Interviewer: How does an antibody grip a largely helical surface where leucines and aromatic rings lie among lysines and glutamates, covering the greasy parts without stranding the charges? The target is a polymerase nucleotidyl transferase domain-containing protein from Caldiarchaeum subterraneum.

Its sequence is: MREARRRREIFQNLQHYLQKIKEAVKQLDNEARLYLFGSAARGDHIYASDVDILIVTKLHPAHVIAYLRELGFDEPFEFHVAWGERAEMYLKSADKIVEL

The starting antibody Fv is: VH: EVQLVESGAEVKKPGASVKVSCKASGYTFSVQLMHWVRQAPGQRLEWMGWIFPLAGITKYSQKFQDRVTITRDTSASTAYMELSSLRSEDTAIYYCARAAQAKFGPDVSPPNNYFEYWGQGTLVTVSS VL: QSALTQPASVSGSPGQSITISCTGTSSDIGRNKYVSWFQQHPGKAPKLMLYDDSKRPSGVSSRFSGSKSGNTASLTISGLQAEDEADYYCSSRASNNLYVFGGGTKLTVL

Co-folded model of the target and the binder:
Amino acid sequence: MREARRRREIFQNLQHYLQKIKEAVKQLDNEARLYLFGSAARGDHIYASDVDILIVTKLHPAHVIAYLRELGFDEPFEFHVAWGERAEMYLKSADKIVEL
Amino acid sequence: EVQLVESGAEVKKPGASVKVSCKASGYTFSVQLMHWVRQAPGQRLEWMGWIFPLAGITKYSQKFQDRVTITRDTSASTAYMELSSLRSEDTAIYYCARAAQAKFGPDVSPPNNYFEYWGQGTLVTVSS
Amino acid sequence: QSALTQPASVSGSPGQSITISCTGTSSDIGRNKYVSWFQQHPGKAPKLMLYDDSKRPSGVSSRFSGSKSGNTASLTISGLQAEDEADYYCSSRASNNLYVFGGGTKLTVL
């Protein structure tokens, strides 16, 4: 299946894709900070897992997500866009976070 | 097929303003950056700025930030560049440009790092 | 404003190889900056010849190759042909998220 092959490619080259996502977001907001969390951050993910990415920016979440999807960053990536107190809630509640 | 079609040539007097349009087709206009680049006769290319049409966010080069305004009309898939307080040295060809869309794979390029699609250019002549 | 440095002109004979350099600071070109190259014939819009330092868009001849070492990027044209006579520009995205171009290099094919 083309979708299963794409997911395998992404997980086998995850750091490359994470770097590209970071560069894309920083194009829009150079001060944005990005974090990997969830199963991918813990190292216990499987190919069916989501790759959860927190994007800390004042930009509107829907605009950032639309931008990334247009660039082809679809599944398995789950983008969580937040600022201020909401971003702090993500950072405090996750058991493992890796800044990208 | 991506196409960028600019408005026609303009002749202006010093002190006036000019607004060049760039109508895009062949892609989702609102979610891709649109850049403006100019070239005076015999001179190098100069980057002026970009707009993210969905959000209306702009970034301007330091040289032009006091005189350039980049806008868009998302319903018309059109970007605009307005340059005010024109001088004779603003005589140039003004291009809109868009980066290639990223491809999936380990060789995915950073988005908007290079200008693959260019408008045909709009000659603006500033003379008395 | 910051600009990338290119030689003003280079020349070569048909069939030869030539190289055009593009030098900036580490904030302009360095390890994590990507360089593009454009060819421009008189009266025409620039044409992208290379991106990401060395990758060719579809339809660009393999005679055009690129490399980067330190803060200098290079465009190499092998098997020089008359139609290669044009102006060549490098560009990159600087660290403050601004785009810069080189001053351009006029290539003459003798």

Designer: Every structure and binding outcome here comes from computation rather than measurement. Binder residues carry HC or LC for the heavy or light chain, and residues without a prefix are the target's. Numbering is sequential along each chain.

Interviewer: Which way does binding move with HC A102->F and HC F104->M, in the third heavy-chain loop?

Designer: Predicted binding stays flat. The new ring reaches L71, G72 and F73, where alanine only grazes L71, while methionine gives up R6 and adds Y17, F73 and F77. The extra contacts bring no net gain, so the starting design remains the template, our running best.

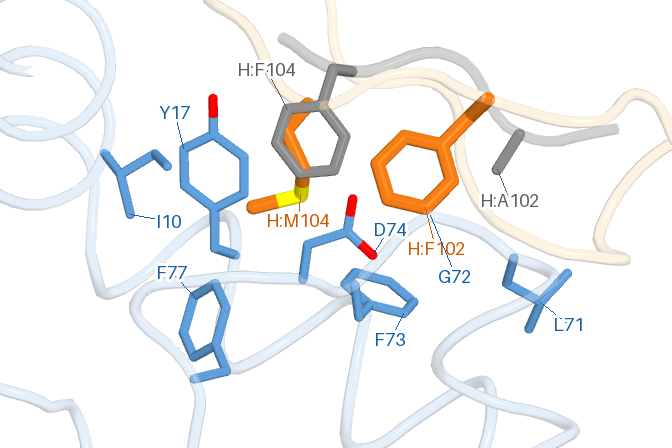
HC A102->F and HC F104->M near target I10, Y17, L71 and F73, with old side chains gray, new ones orange and the target's blue. Here and below, any dashes link polar atoms that lie close in one sampled model; the description keeps to bonds found in a majority of the models.

Interviewer: Do HC V108->T and HC N112->F, further along that loop, strengthen the hold?

Designer: No, modelled binding stays roughly where it is. Phenylalanine trades a faint touch on Q27 for packing against K20, E23 and A24, and threonine loses valine's glancing contacts. Neither edit is kept.

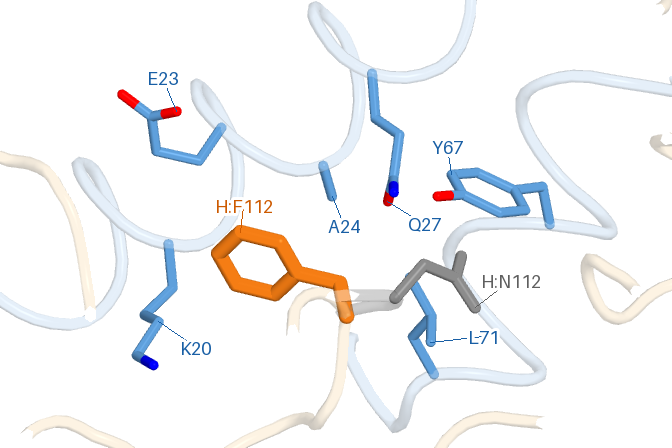
HC N112->F beside target K20, E23, A24 and Q27.

Interviewer: Do HC A55->Q and HC V108->D hurt binding?

Designer: Yes, badly, in the prediction. In the template, HC A55 rests against H63 and HC V108 skims H16, Y17, K20 and F73. The variant has no reliable pose, so crowding or an awkward charge is only a guess.

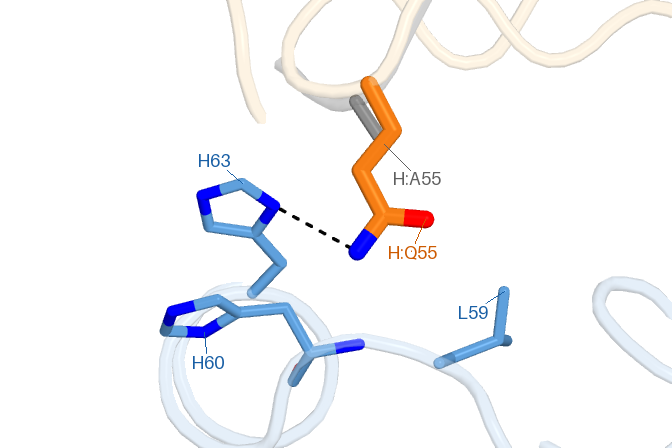
HC A55->Q near target L59, H60 and H63.

Interviewer: Does the variant with HC L33->F and LC S95->G bind more tightly or more loosely?

Designer: Far more loosely, by prediction, and its placement is uncertain. HC L33, in the first heavy-chain loop, normally meets Q27, while LC S95 has no lasting target contact. The ring may be too large, or glycine may loosen the third light-chain loop.

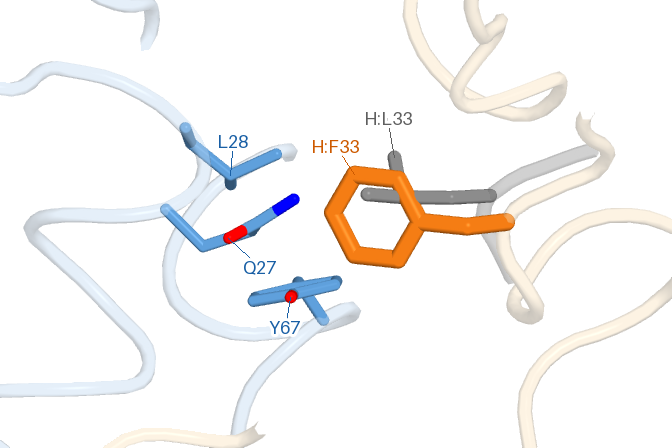
HC L33->F near target Q27, L28 and Y67, with the variant laid onto the template's pose.

Interviewer: Where does binding go with HC F52->Y and HC Q101->T?

Designer: Upward in the model, and this variant becomes the template. In the second heavy-chain loop, tyrosine keeps the packing on L28 and Y67, adds H63 and hydrogen-bonds to its backbone. Threonine gives up a bond to the E70 backbone, and HC V31 leaves A66. The added hydroxyl plausibly anchors the ring, though the two edits aren't separated.

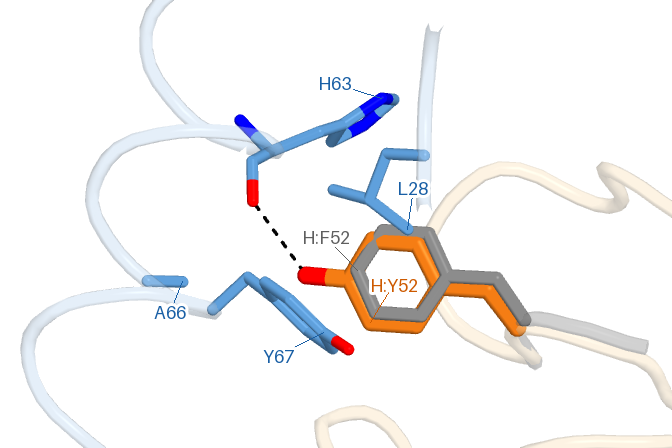
HC F52->Y among target L28, H63, A66 and Y67.

Interviewer: Do HC A99->E and HC A102->F strengthen the grip?

Designer: No, predicted binding gets much weaker, with no trustworthy pose. HC A99 has no steady target contact to lose, and HC A102 only brushes L71. A charge at the loop's base might disturb its shape, but the contacts can't settle that.

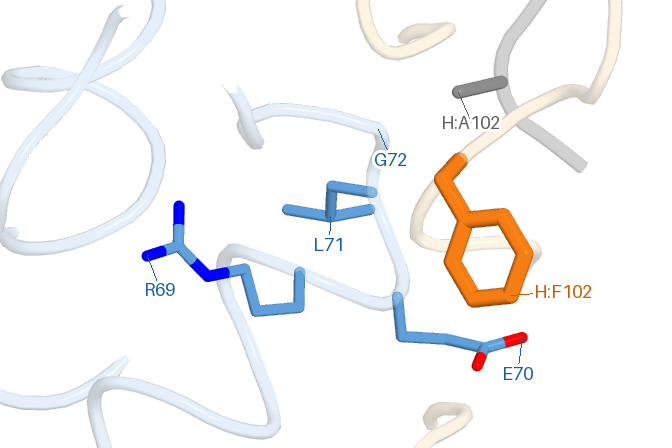
HC A102->F near target E70, L71 and G72, with the variant laid onto the template's pose.

Interviewer: Is binding hurt by HC L33->F with HC V108->P?

Designer: Yes, the computed loss is large. The binder sits differently, with phenylalanine against A66, Y67 and E70, whereas leucine meets Q27 and Y67. Proline loses valine's light touch on K20. Either edit could be behind the move.

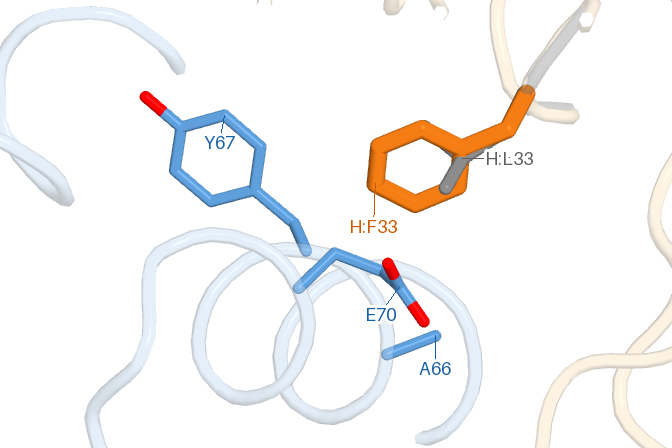
HC L33->F near target A66, Y67 and E70, with the old binder laid onto the new pose.

Interviewer: Is the variant with LC Y34->T and LC R93->S tighter or looser?

Designer: Neither; it is expected to bind about as well. LC Y34 loses its hydrogen bond to K20 and LC R93 its hold on Q27, while LC N97 picks up packing on Q27. Those bonds seem dispensable here, and the template stays.

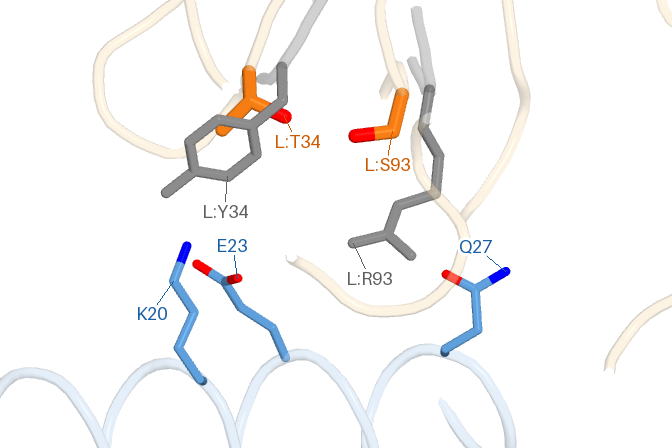
LC Y34->T and LC R93->S near target K20, E23 and Q27.

Interviewer: Which direction does binding take with HC A102->F and LC N97->Y?

Designer: Upward, by prediction, and both edits enter the template. Phenylalanine extends from alanine's marginal L71 contact across Y17, K20, L71, G72 and F73. Where asparagine only bonds to the K26 backbone, tyrosine lies along E23, K26, Q27 and N30, hydrogen-bonding to E23 and, through its backbone, Q27. A plain ring seems suited to the greasier patch and a hydroxyl-bearing ring to the polar one, though neither earns the credit alone.

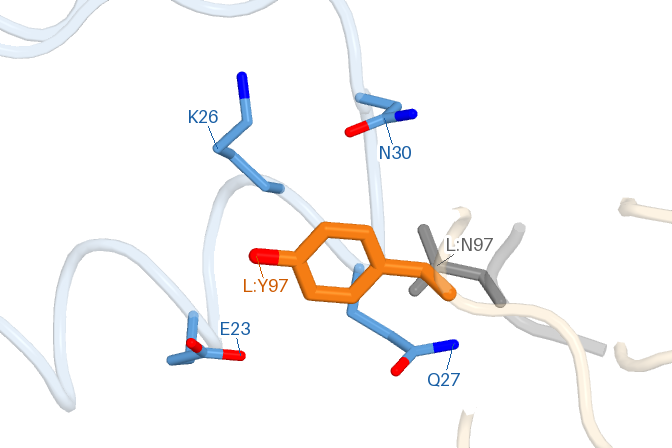
LC N97->Y beside target E23, K26, Q27 and N30.

Interviewer: Do HC T28->D and HC P111->I strengthen binding?

Designer: No, modelled binding falls sharply and the pose is unresolved. In the template, HC P111 sits against L71 and F73, and HC T28 grazes E70. Losing proline may relax the loop, and aspartate may repel the glutamate.

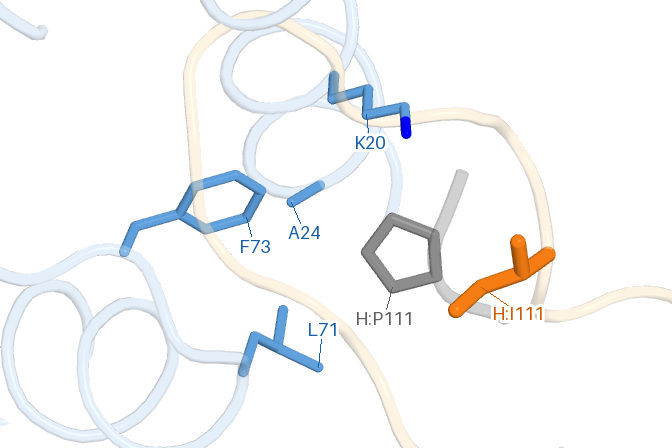
HC P111->I near target K20, A24, L71 and F73, with the variant laid onto the template's pose.

Interviewer: Do HC F102->W and HC P110->Y do any harm?

Designer: Yes, a great deal, in the prediction. Tryptophan keeps Y17, L71 and G72 but loses K20 and F73, and tyrosine drops proline's contact with E23. The pose shifts and the HC G105 backbone bond to Y17 disappears, suggesting the loop can't accommodate this pair.

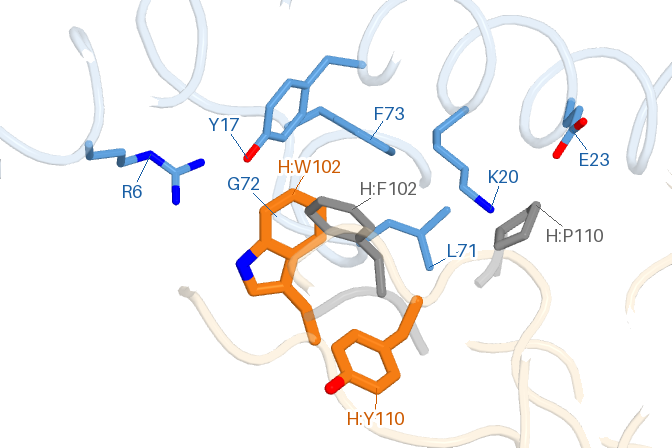
HC F102->W and HC P110->Y near target Y17, K20, E23, L71 and F73.

Interviewer: With HC L33->F and HC Y52->P, is the hold tighter or looser?

Designer: Much looser, as computed, with no dependable pose. Proline removes the ring that covers L28, H63 and Y67, along with its hydroxyl. HC L33 shares Y67, so both edits probably disturb the same patch.

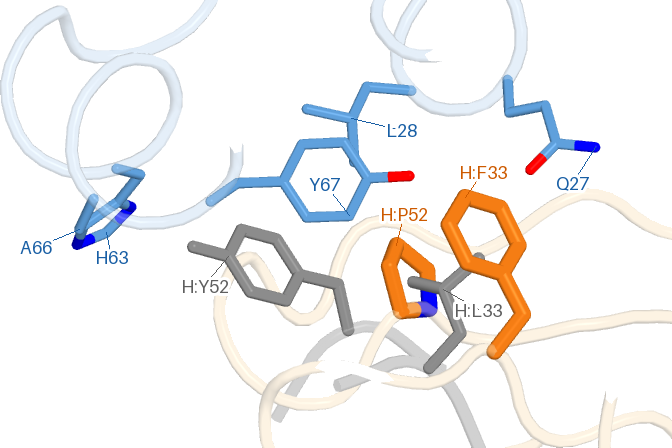
HC Y52->P and HC L33->F near target Q27, L28, H63 and Y67.

Interviewer: Which way does binding move with HC L54->Y and LC Y97->H?

Designer: Steeply downward in the model. The new tyrosine keeps H63 and adds A66, but histidine holds only K26 and N30, bonding to the latter. The smaller ring apparently can't also reach E23 and Q27. Elsewhere, HC F102 loses Y17.

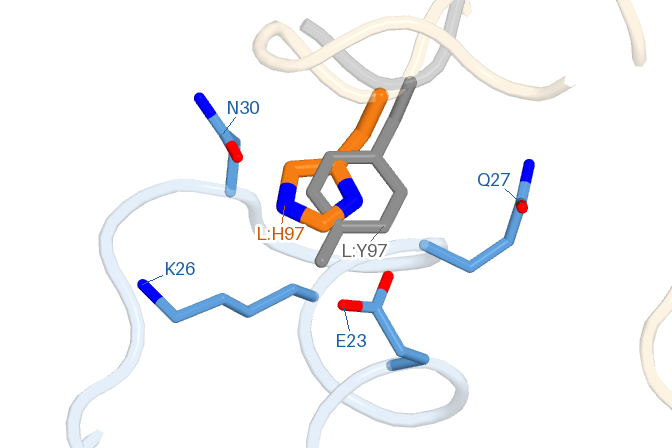
LC Y97->H beside target E23, K26, Q27 and N30.

Interviewer: Do HC L33->Y and HC S109->K make the hold stronger?

Designer: No, it is predicted to be far weaker, and the binder can't be placed with confidence. Again a ring replaces the leucine against Q27 and Y67, which suggests limited room. Lysine may also repel K20, which the serine just reaches.

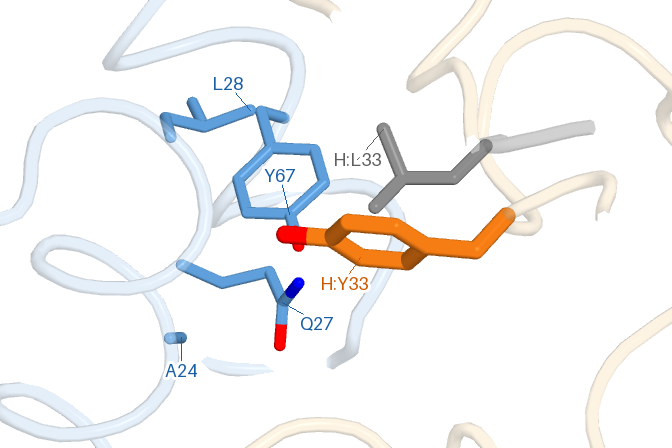
HC L33->Y near target Q27, L28 and Y67, with the variant laid onto the template's pose.

Interviewer: Does binding suffer with HC Y52->Q and LC R93->N?

Designer: Yes, the modelled drop is large. The pose shifts, and glutamine meets Q27 and L28 without tyrosine's bonds to the H63 and Y67 backbones. Asparagine loses arginine's salt bridge to E23 and bond to Q27. An earlier template tolerates losing that arginine, so I suspect the missing tyrosine more.

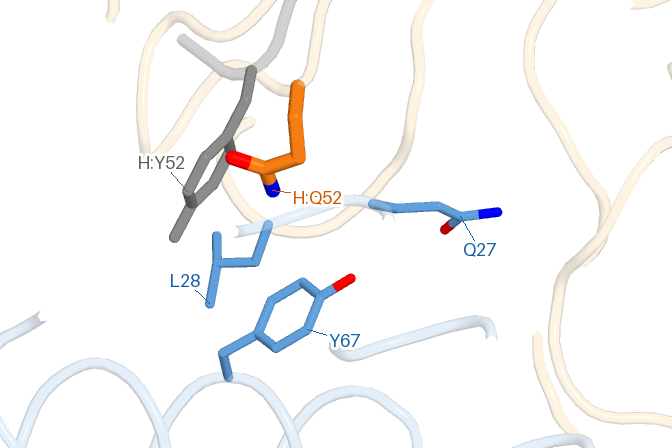
HC Y52->Q near target Q27, L28 and Y67, with the old binder laid onto the new pose.

Interviewer: Does the HC Q32->K and HC S109->Q variant bind more tightly or more loosely?

Designer: Far more loosely, by prediction. Lysine keeps the packing on E70 and adds a salt bridge, while the new glutamine, like serine, hardly meets K20. However, HC T101 loses L71 and HC F102 loses Y17 and K20. That packing may be worth more than the charge pair.

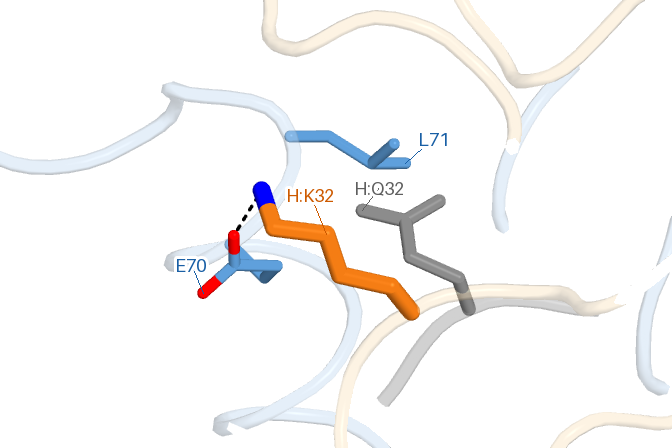
HC Q32->K near target E70 and L71.

Interviewer: Where does binding go with HC P111->E and LC Y97->M?

Designer: Downward, as computed. Glutamate abandons L71 and F73, unlikely partners for a charge, and methionine retains only K26 from tyrosine's contacts. Either loss could account for it.

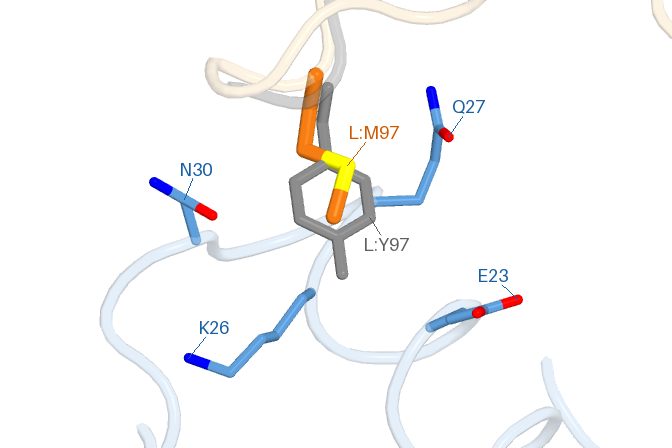
LC Y97->M beside target E23, K26, Q27 and N30.

Interviewer: Do HC T28->N and LC Y97->N strengthen binding?

Designer: No, predicted binding weakens. HC N28 grazes E70 just as threonine does, while LC N97 falls back to its bond with the K26 backbone. That points toward the lost tyrosine, although some heavy-chain contacts slip too.

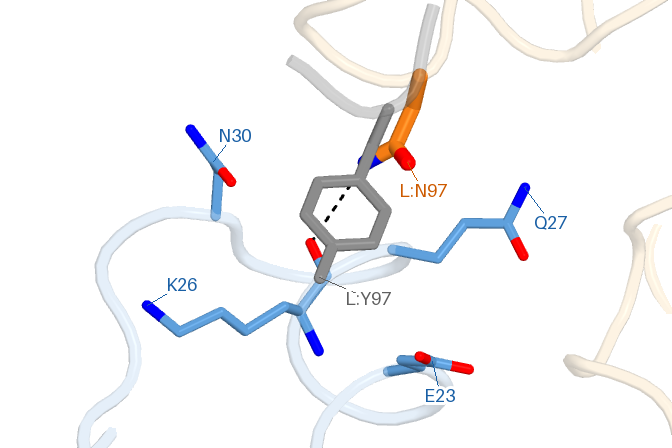
LC Y97->N beside target E23, K26, Q27 and N30.

Interviewer: Which design comes out best overall?

Designer: The one carrying HC F52->Y, HC Q101->T, HC A102->F and LC N97->Y. It is predicted to bind far better than the start, with moderate confidence in the modelled interface.

Its sequence is: VH: EVQLVESGAEVKKPGASVKVSCKASGYTFSVQLMHWVRQAPGQRLEWMGWIYPLAGITKYSQKFQDRVTITRDTSASTAYMELSSLRSEDTAIYYCARAATFKFGPDVSPPNNYFEYWGQGTLVTVSS VL: QSALTQPASVSGSPGQSITISCTGTSSDIGRNKYVSWFQQHPGKAPKLMLYDDSKRPSGVSSRFSGSKSGNTASLTISGLQAEDEADYYCSSRASNYLYVFGGGTKLTVL

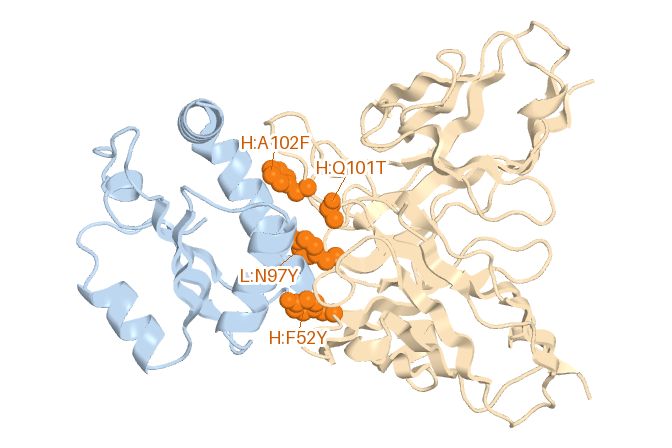
The whole final complex, with the target pale blue, the binder pale orange and side chains that differ from the start as orange spheres.

Interviewer: What does this target want from a binder?

Designer: The predictions favor aromatic rings matched to their surroundings. Tyrosine at HC 52 covers L28 and bonds to the backbone of H63 and Y67. Phenylalanine at HC 102 lies among Y17, L71 and F73, with HC P111 supplying compact nonpolar packing alongside. Tyrosine at LC 97 offers both a flat face and hydrogen bonds to the polar stretch from E23 to N30.

They also favor keeping leucine at HC 33. They disfavor variants with a ring there, with the tyrosines or HC P111 replaced, or with extra bulk at HC 102 and HC 110 together. Because the edits come in pairs, each single-position preference is an inference. An added contact appears useful only when the surrounding packing largely survives.